# Mutating a nanobody against a Desulfobacterales nuclease

The target is a nuclease from Desulfobacterales, or possibly one domain of it.

Target sequence: MTMRIRNDTPPEAWEQERVFDWIRGNEDQYPKLQLAYSTLNGVKLSPGLSVKMKRQGNKRGVPDIVLPARSGSGEYSGLYLELKRIKGGKVSKEQKEYISRLREENYCAEVVKGHKEAIARIKRYLAA

Starting nanobody, numbered sequentially along the chain: EVQLVESGGGLVQPGGSLRLSCTTSTSLSSIYAVGWYRQAPGKQRELVASIKRDGDTYYADSMKGRFTISRDNARNTVFLEMNNLTTEDTAVYYCNAFAYVRGRGGQFYWGQGTQVTVSS

Computed backbone of the complex, before any changes:
């Protein structure tokens, strides 16, 4: 199996794969993980495709990982994670604004650095 | 283009040990991360362990304590030491790498796999 990705794939893609490896490996123990998905936010698109996807609702600044399930306590109805590489990752203005808006709607939304931090945060969300 | 060659698979009795090798066609020091996955018949491919260029390791929860991932830059090889094997460890084991390639950026690569069979 050979995976071909455009020439500017960032290290966050590798980190994100580790998160979803963990998610898939733990769905039996935590059935809510079956609802988790990723956005296309980190995928570089040609200009024509970019316009098409925007017209179809793709948005800049949306977090990479979405878990649309209630927290362990039931207080929150979703967790949104912006996944950054451990070194050198930057959070854009659009990302910060989107996270702020999610929190105003009473979702958990956070920036996490690397897959270990992301997994730990998901575990806390499901337990709390 | 990075090529990955797995070796070291085979038949082993329960309780036994094996060491898998993944040899890379390019300098291992230029590869961001290498991981081992496995796929048993009828099951989804699952992560076993991974190791980054800086030596940082990650293990799937079910593998902790039995499996050890390591790297040898001089041989361009990543190893998976598997101990106390059970029949549940029977699978094809795949090496996966994420590497930066000039002119192409970060790319994912897979090896062809090596069969591990644990049977009495």
């Amino acid at each position: 199996m050979t995976m071909r990705i455009r020439n500017d794939t960032p290290p966050e893609a590798w980190e994100q794969e580790r998160v979803f490896d963990w998610i898939r490996g733990n769905e039996d123990q935590y059935p809510k993980l079956q609802l988790a998905y990723s956005t296309l936010n980190g995928v570089k698109l040609s200009p024509g495709l970019s316009v098409k996807m925007k017209r179809q609702g793709n948005k800049r600044g949306v977090p990479d990982i979405v878990l649309p399930a209630r927290s362990g306590s039931g207080e929150y109805s979703g967790l949104y994670l912006e996944l950054k590489r451990i070194k050198g990752g930057k959070v854009s203005k659009e990302q910060k604004e989107y996270i702020s808006r999610l929190r105003e709607e009473n979702y958990c939304a956070e920036v996490v650095k690397g897959h270990k931090e992301a997994i730990a945060r998901i575990k806390r969300y499901l337990a709390a | 283009e990075v090529q990955l060659v797995e070796s070291g698979g085979g038949l082993v009795q329960p309780g036994g040990s094996l060491r898998l090798s993944c040899t890379t066609s390019t300098s291992l020091s230029s590869i961001y991360a290498v991981g081992w996955y496995r796929q048993a018949p009828g099951k989804q491919r699952e992560l076993v362990a991974s190791i980054k260029r800086d030596g940082d390791t990650y293990y799937a929860d079910s593998m902790k304590g039995r499996f050890t991932i390591s790297r040898d830059n001089a041989r361009n090889t990543v190893f998976l030491e598997m101990n106390n094997l059970t029949t549940e460890d029977t699978a094809v084991y795949y090496c996966n790498a994420f590497a930066y390639v000039r002119g192409r950026g970060g790319q994912f690569y897979w090896g062809q796999g090596t069969q591990v069979t644990v049977s009495s």

All structures and outcomes here are computed predictions, and none has been tested in the laboratory.

1. Q: Would you expect S50->K, in the binder's CDR2, to destabilise the complex? A: Yes, it is predicted to be much less stable, so the starting design remains the running best. S50 only grazes the target's W14 and R18, and with lysine there the binder cannot be placed reliably. A long, positive side chain may crowd W14 and be repelled by R18.

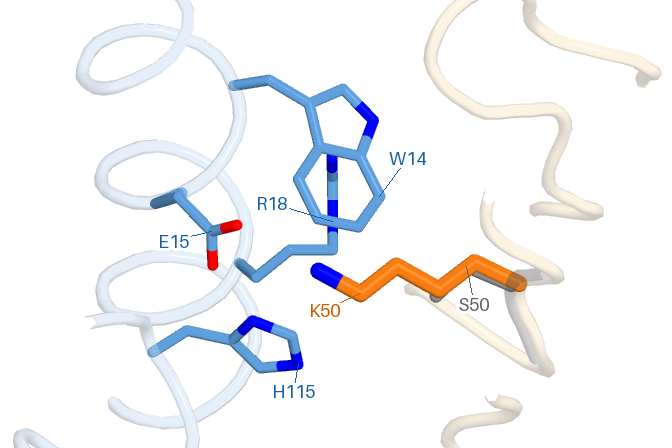
S50->K is overlaid on the earlier pose near target W14, E15, R18 and H115, with the old side chain gray, the new one orange and target residues blue. These views use one predicted model apiece and draw its polar contacts as dashes; a bond that most other predictions lack is treated as absent in the text.

2. Q: How does A33->G, in CDR1, change affinity for the target? A: It raises predicted affinity, and this variant becomes the running best. A33 packs against the target's W14, whereas glycine, lacking the methyl group, hardly reaches it. The binder shifts its position: its Y32 now packs against target E15, and its G106 forms a backbone-to-backbone hydrogen bond with target T9. Removing the methyl probably lets the binder settle more comfortably around the bulky tryptophan.

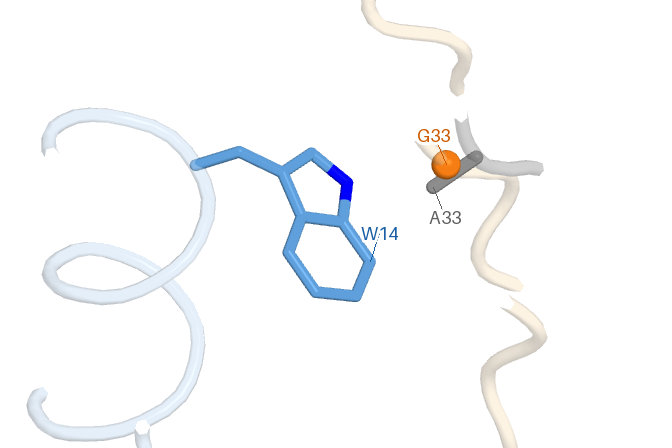
A33->G is shown beside target W14.

3. Q: Can you tell how binding shifts, if at all, with Y100->F in CDR3? A: Predicted binding stays about the same, and the running best keeps Y100. The tyrosine only brushes the target's P11, while phenylalanine, the same ring without the hydroxyl, packs against it. Aromatic rings often sit well on proline, but the closer contact brings no clear benefit here, and the hydroxyl appears dispensable.

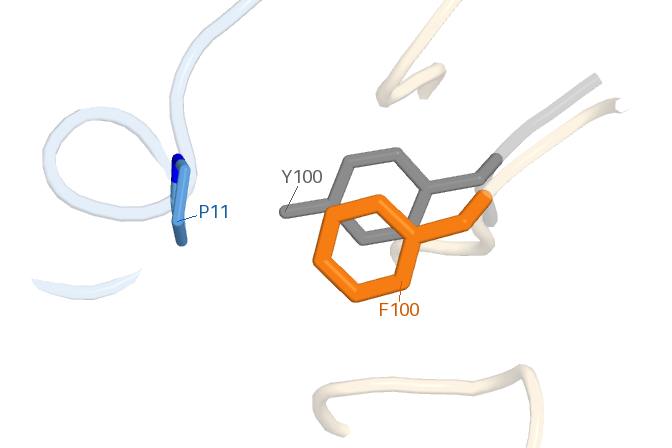
Y100->F is shown beside target P11.

4. Q: Would you expect F108->Y, in CDR3, to destabilise the complex? A: Yes, a large loss of stability is predicted, and the mutation is dropped. F108 lies against A13, W14 and E17 on a target helix. Tyrosine keeps W14 and E17, exchanges A13 for T9, and forms a hydrogen bond to the backbone of W14. These contacts do not readily explain so large a loss. One possibility is that burying the hydroxyl and repositioning the ring cost more than the new bond returns.

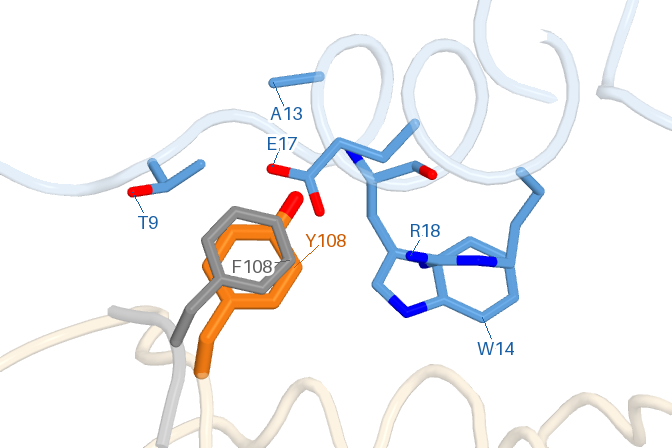
F108->Y is shown with target T9, A13, W14, E17 and R18.

5. Q: How does V34->I, in CDR1, change affinity for the target? A: It leaves predicted affinity roughly unchanged, so V34 stays. Both valine and the slightly larger isoleucine make only glancing contact with the target's W14. This suggests that the side chain has little direct part in the interface.

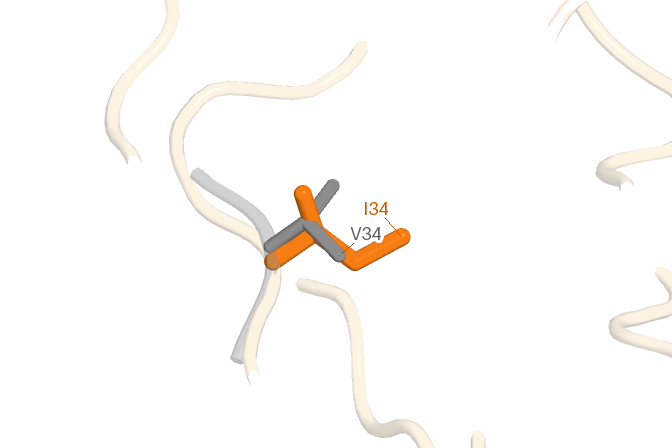
V34->I is shown with no target residue near enough to be drawn.

6. Q: Which way, if either, does binding shift with S50->L in CDR2? A: Predicted binding shifts sharply downward, and S50 is retained. In the running best, this serine packs against the target's W14, but the leucine variant has no dependable bound arrangement. Since leucine is uncharged and fares as lysine did, bulk or the loss of the serine hydroxyl is a likelier shared cause than charge.

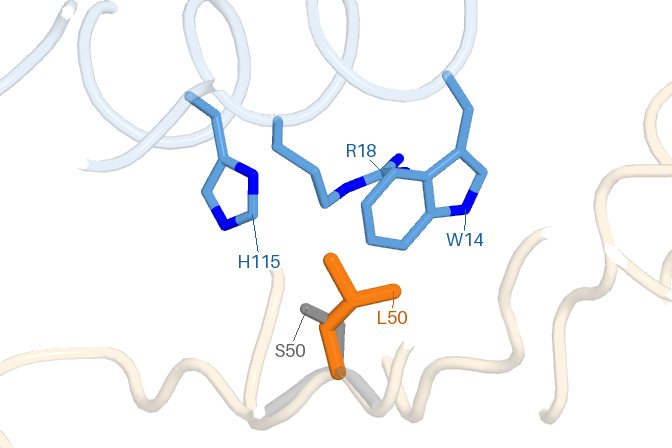
S50->L is overlaid on the earlier pose near target W14, R18 and H115.

7. Q: Would you expect Y58->L, in CDR2, to destabilise the complex? A: No, the complex is predicted to be more stable, and L58 joins G33 in the running best. Y58 rests on the target's H115, K116 and I119. Leucine keeps H115 and I119 and touches R18 in place of K116. Elsewhere, binder D56 gains packing against K116, while binder F98 loses its contact with target P10. The smaller, branched hydrophobic side chain may fit this helical surface better than a flat ring does.

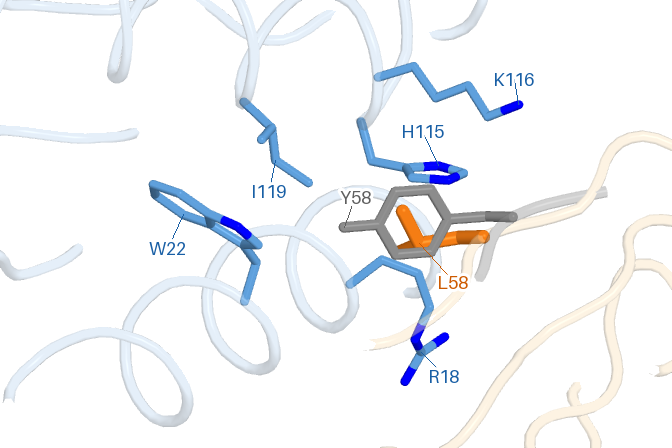
Y58->L is shown with target R18, W22, H115, K116 and I119.

8. Q: How does G33->A, which restores the original CDR1 residue, change affinity? A: It greatly lowers predicted affinity, so G33 stays. Alanine regains its packing against the target's W14, but binder Y32 no longer packs against target P11 and E15, and binder Y37 no longer packs against target D21. Together with variant 2, this suggests that the methyl acts as a wedge, making its own contact at the expense of others nearby.

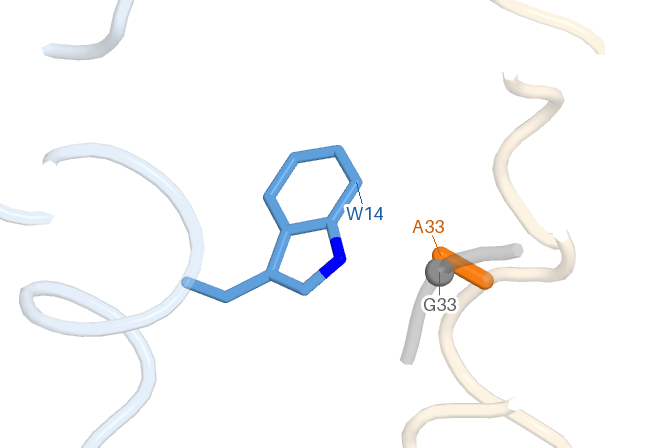
G33->A is shown beside target W14.

9. Q: Can you tell how binding shifts, if at all, with S50->L now that L58 is in place? A: Predicted binding again falls steeply, and the running best is unchanged. Serine still sits against the target's W14, and leucine again leaves the binder without a trustworthy placement. The smaller side chain at position 58 apparently does nothing to make room at position 50.

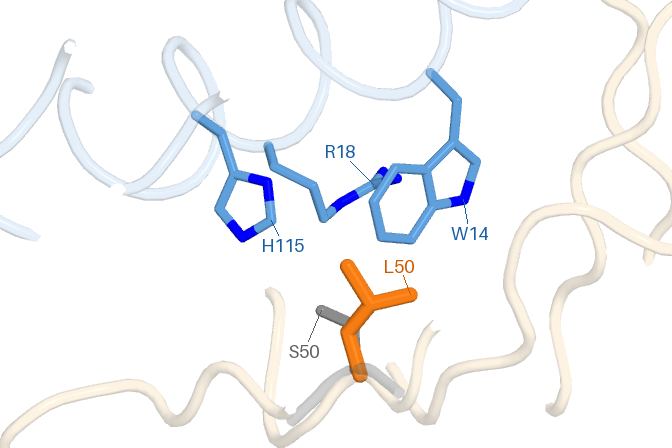
S50->L is overlaid on the earlier pose beside target W14, R18 and H115.

10. Q: Would you expect S50->Y, in CDR2, to destabilise the complex? A: Yes, it is predicted to be far less stable, and serine is kept. An aromatic ring could in principle stack on the target's W14, which S50 touches, but no convincing complex emerges. Charged, aliphatic and aromatic replacements have now all fared badly, and all are larger than serine, which points to a tight space.

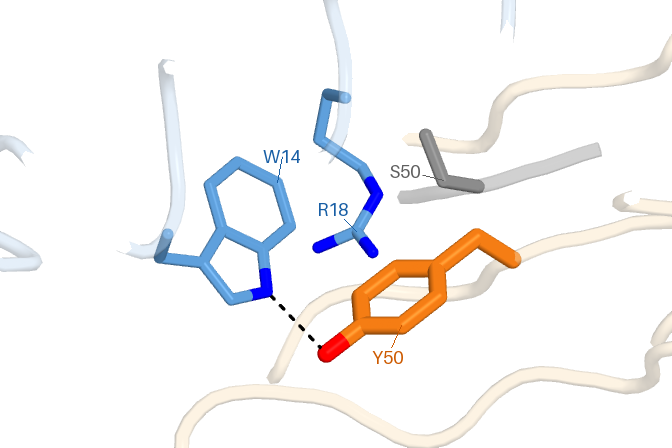
S50->Y is shown with target W14 and R18.

11. Q: How does F98->N, in CDR3, change affinity for the target? A: It is predicted to lower affinity by a wide margin, so F98 stays. The phenylalanine covers the target's T9, P11 and W14, where a loop runs into a helix. With asparagine, the binder's position becomes uncertain. A small polar amide presumably cannot replace a broad nonpolar face against the proline and tryptophan rings.

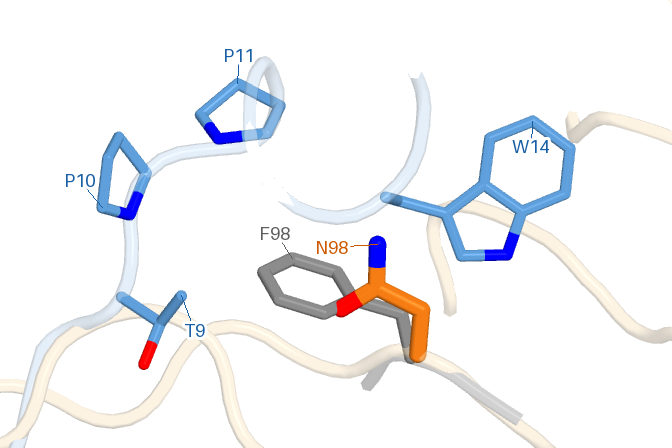
F98->N is overlaid on the earlier pose near target T9, P10, P11 and W14.

12. Q: Which way, if either, does binding shift with Y32->H in CDR1? A: Modelled binding shifts far downward, and the mutation is not kept. Y32 packs against the target's P11, W14 and E15 and also forms a hydrogen bond to E15. The histidine variant gives no reliable picture of the complex. Although histidine is aromatic and can form hydrogen bonds, it is shorter and more polar, and probably cannot both cover this patch and reach the glutamate.

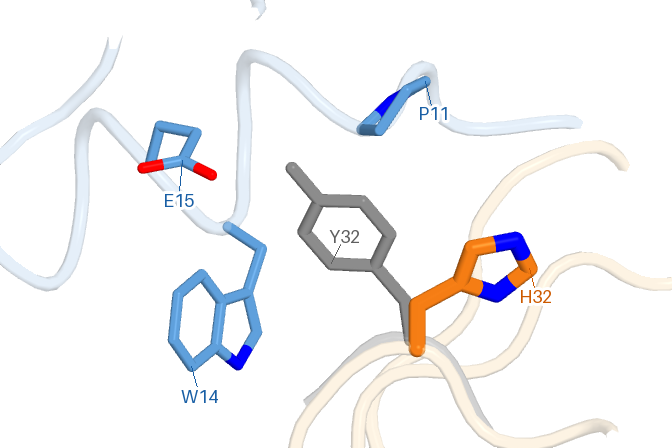
Y32->H is overlaid on the earlier pose near target P11, W14 and E15.

13. Q: Would you expect G105->R, in CDR3, to destabilise the complex? A: No, it is predicted to stabilise it, and R105 is carried into the running best. Glycine has only faint contact with the target's D8. Arginine forms a salt bridge with D8, makes a hydrogen bond to its backbone, and lies along D8, T9 and P10. In addition, binder F98 regains target P10, and binder Q107 packs against D8. The long, positive side chain seems well suited to this loop, matching its acidic residue while covering the neighbours.

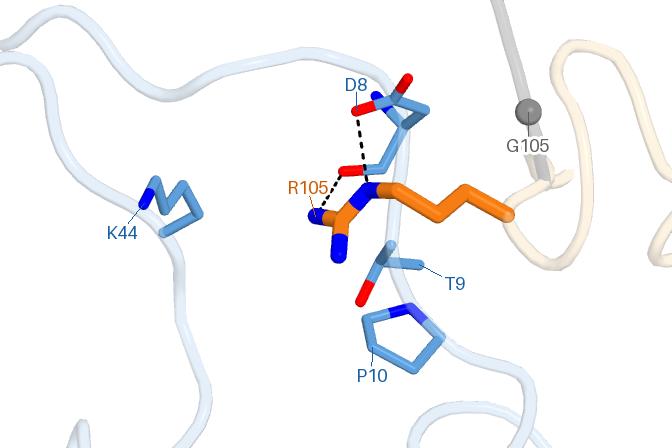
G105->R is shown with target D8, T9, P10 and K44, with the old binder overlaid on the new pose.

14. Q: How does F98->M, in CDR3, change affinity for the target? A: It lowers predicted affinity, and F98 is retained. Methionine keeps the contacts with the target's P11 and W14 but gives up T9 and P10. Target D8 also loses its salt bridge with binder R105 and its packing with binder Q107. A flexible hydrophobic chain seems to do part of the ring's job, more than asparagine could, but the ring may also hold CDR3 against the target loop.

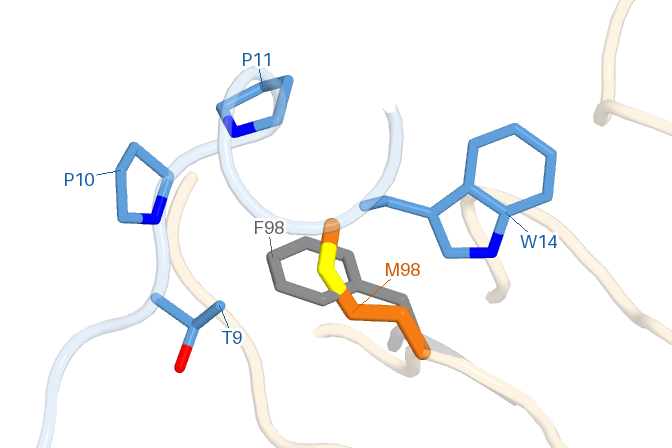
F98->M is shown with target T9, P10, P11 and W14.

15. Q: Can you tell how binding shifts, if at all, with Y100->N in CDR3? A: Predicted binding shifts downward, so Y100 stays. Tyrosine lightly touches the target's P11, whereas asparagine makes no lasting contact, and binder Q107 loses its packing against target D8. Since phenylalanine was tolerated earlier, a ring here may help shape CDR3 even though it contacts little of the target.

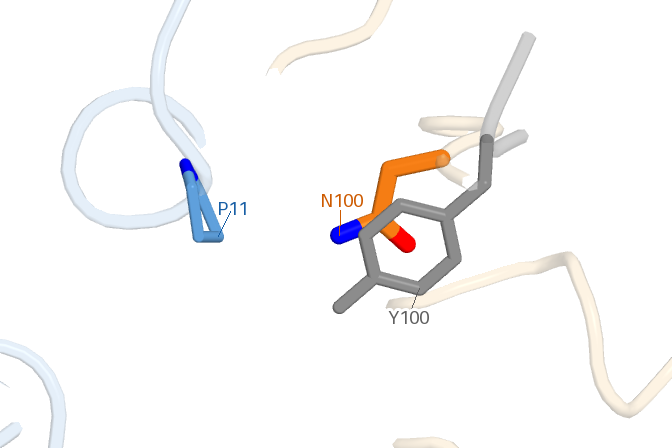
Y100->N is shown beside target P11.

The best design overall carries A33->G, Y58->L and G105->R. It is predicted to bind far better than the starting nanobody, and its interface is modelled with confidence.

Final sequence: EVQLVESGGGLVQPGGSLRLSCTTSTSLSSIYGVGWYRQAPGKQRELVASIKRDGDTLYADSMKGRFTISRDNARNTVFLEMNNLTTEDTAVYYCNAFAYVRGRRGQFYWGQGTQVTVSS

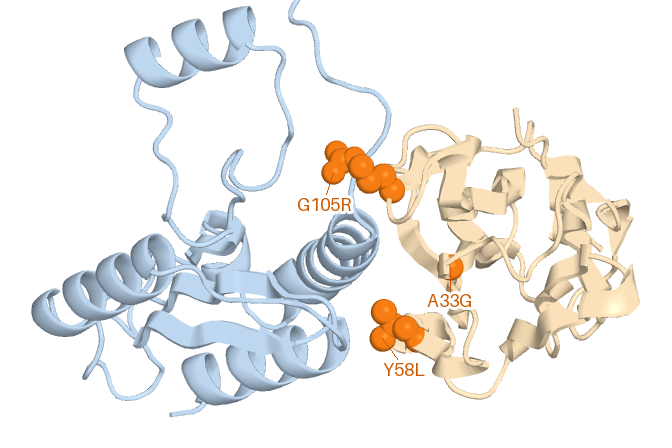
The whole final complex is shown with the target pale blue, the binder pale orange and the side chains that differ from the start as orange spheres.

The predictions favor a binder that surrounds the target's W14 with aromatic rings and small residues. Tyrosine at binder position 32 and phenylalanine at 98 and 108 supply the packing, while glycine at 33 and serine at 50 appear to leave the room it needs. Leucine at 58 suits the surface around target R18 and H115, and arginine at 105 suits the target's D8 loop. Position 100 accepts tyrosine or phenylalanine, and 34 accepts valine or isoleucine.

Polar contacts complete the modelled interface, though no variant tests these residues: binder Y37 with target R18 and D21, K52 with E15, D56 and the T57 backbone with K116, R102 with D8, and the G106 backbone with T9.

The predictions argue against extra bulk at binder positions 33 and 50, a hydroxyl on the ring at 108, histidine at 32, and loss of the ring at 98 or 100. A new contact with target W14 is no guarantee of improvement, so each mutation is best judged by what happens across the whole interface.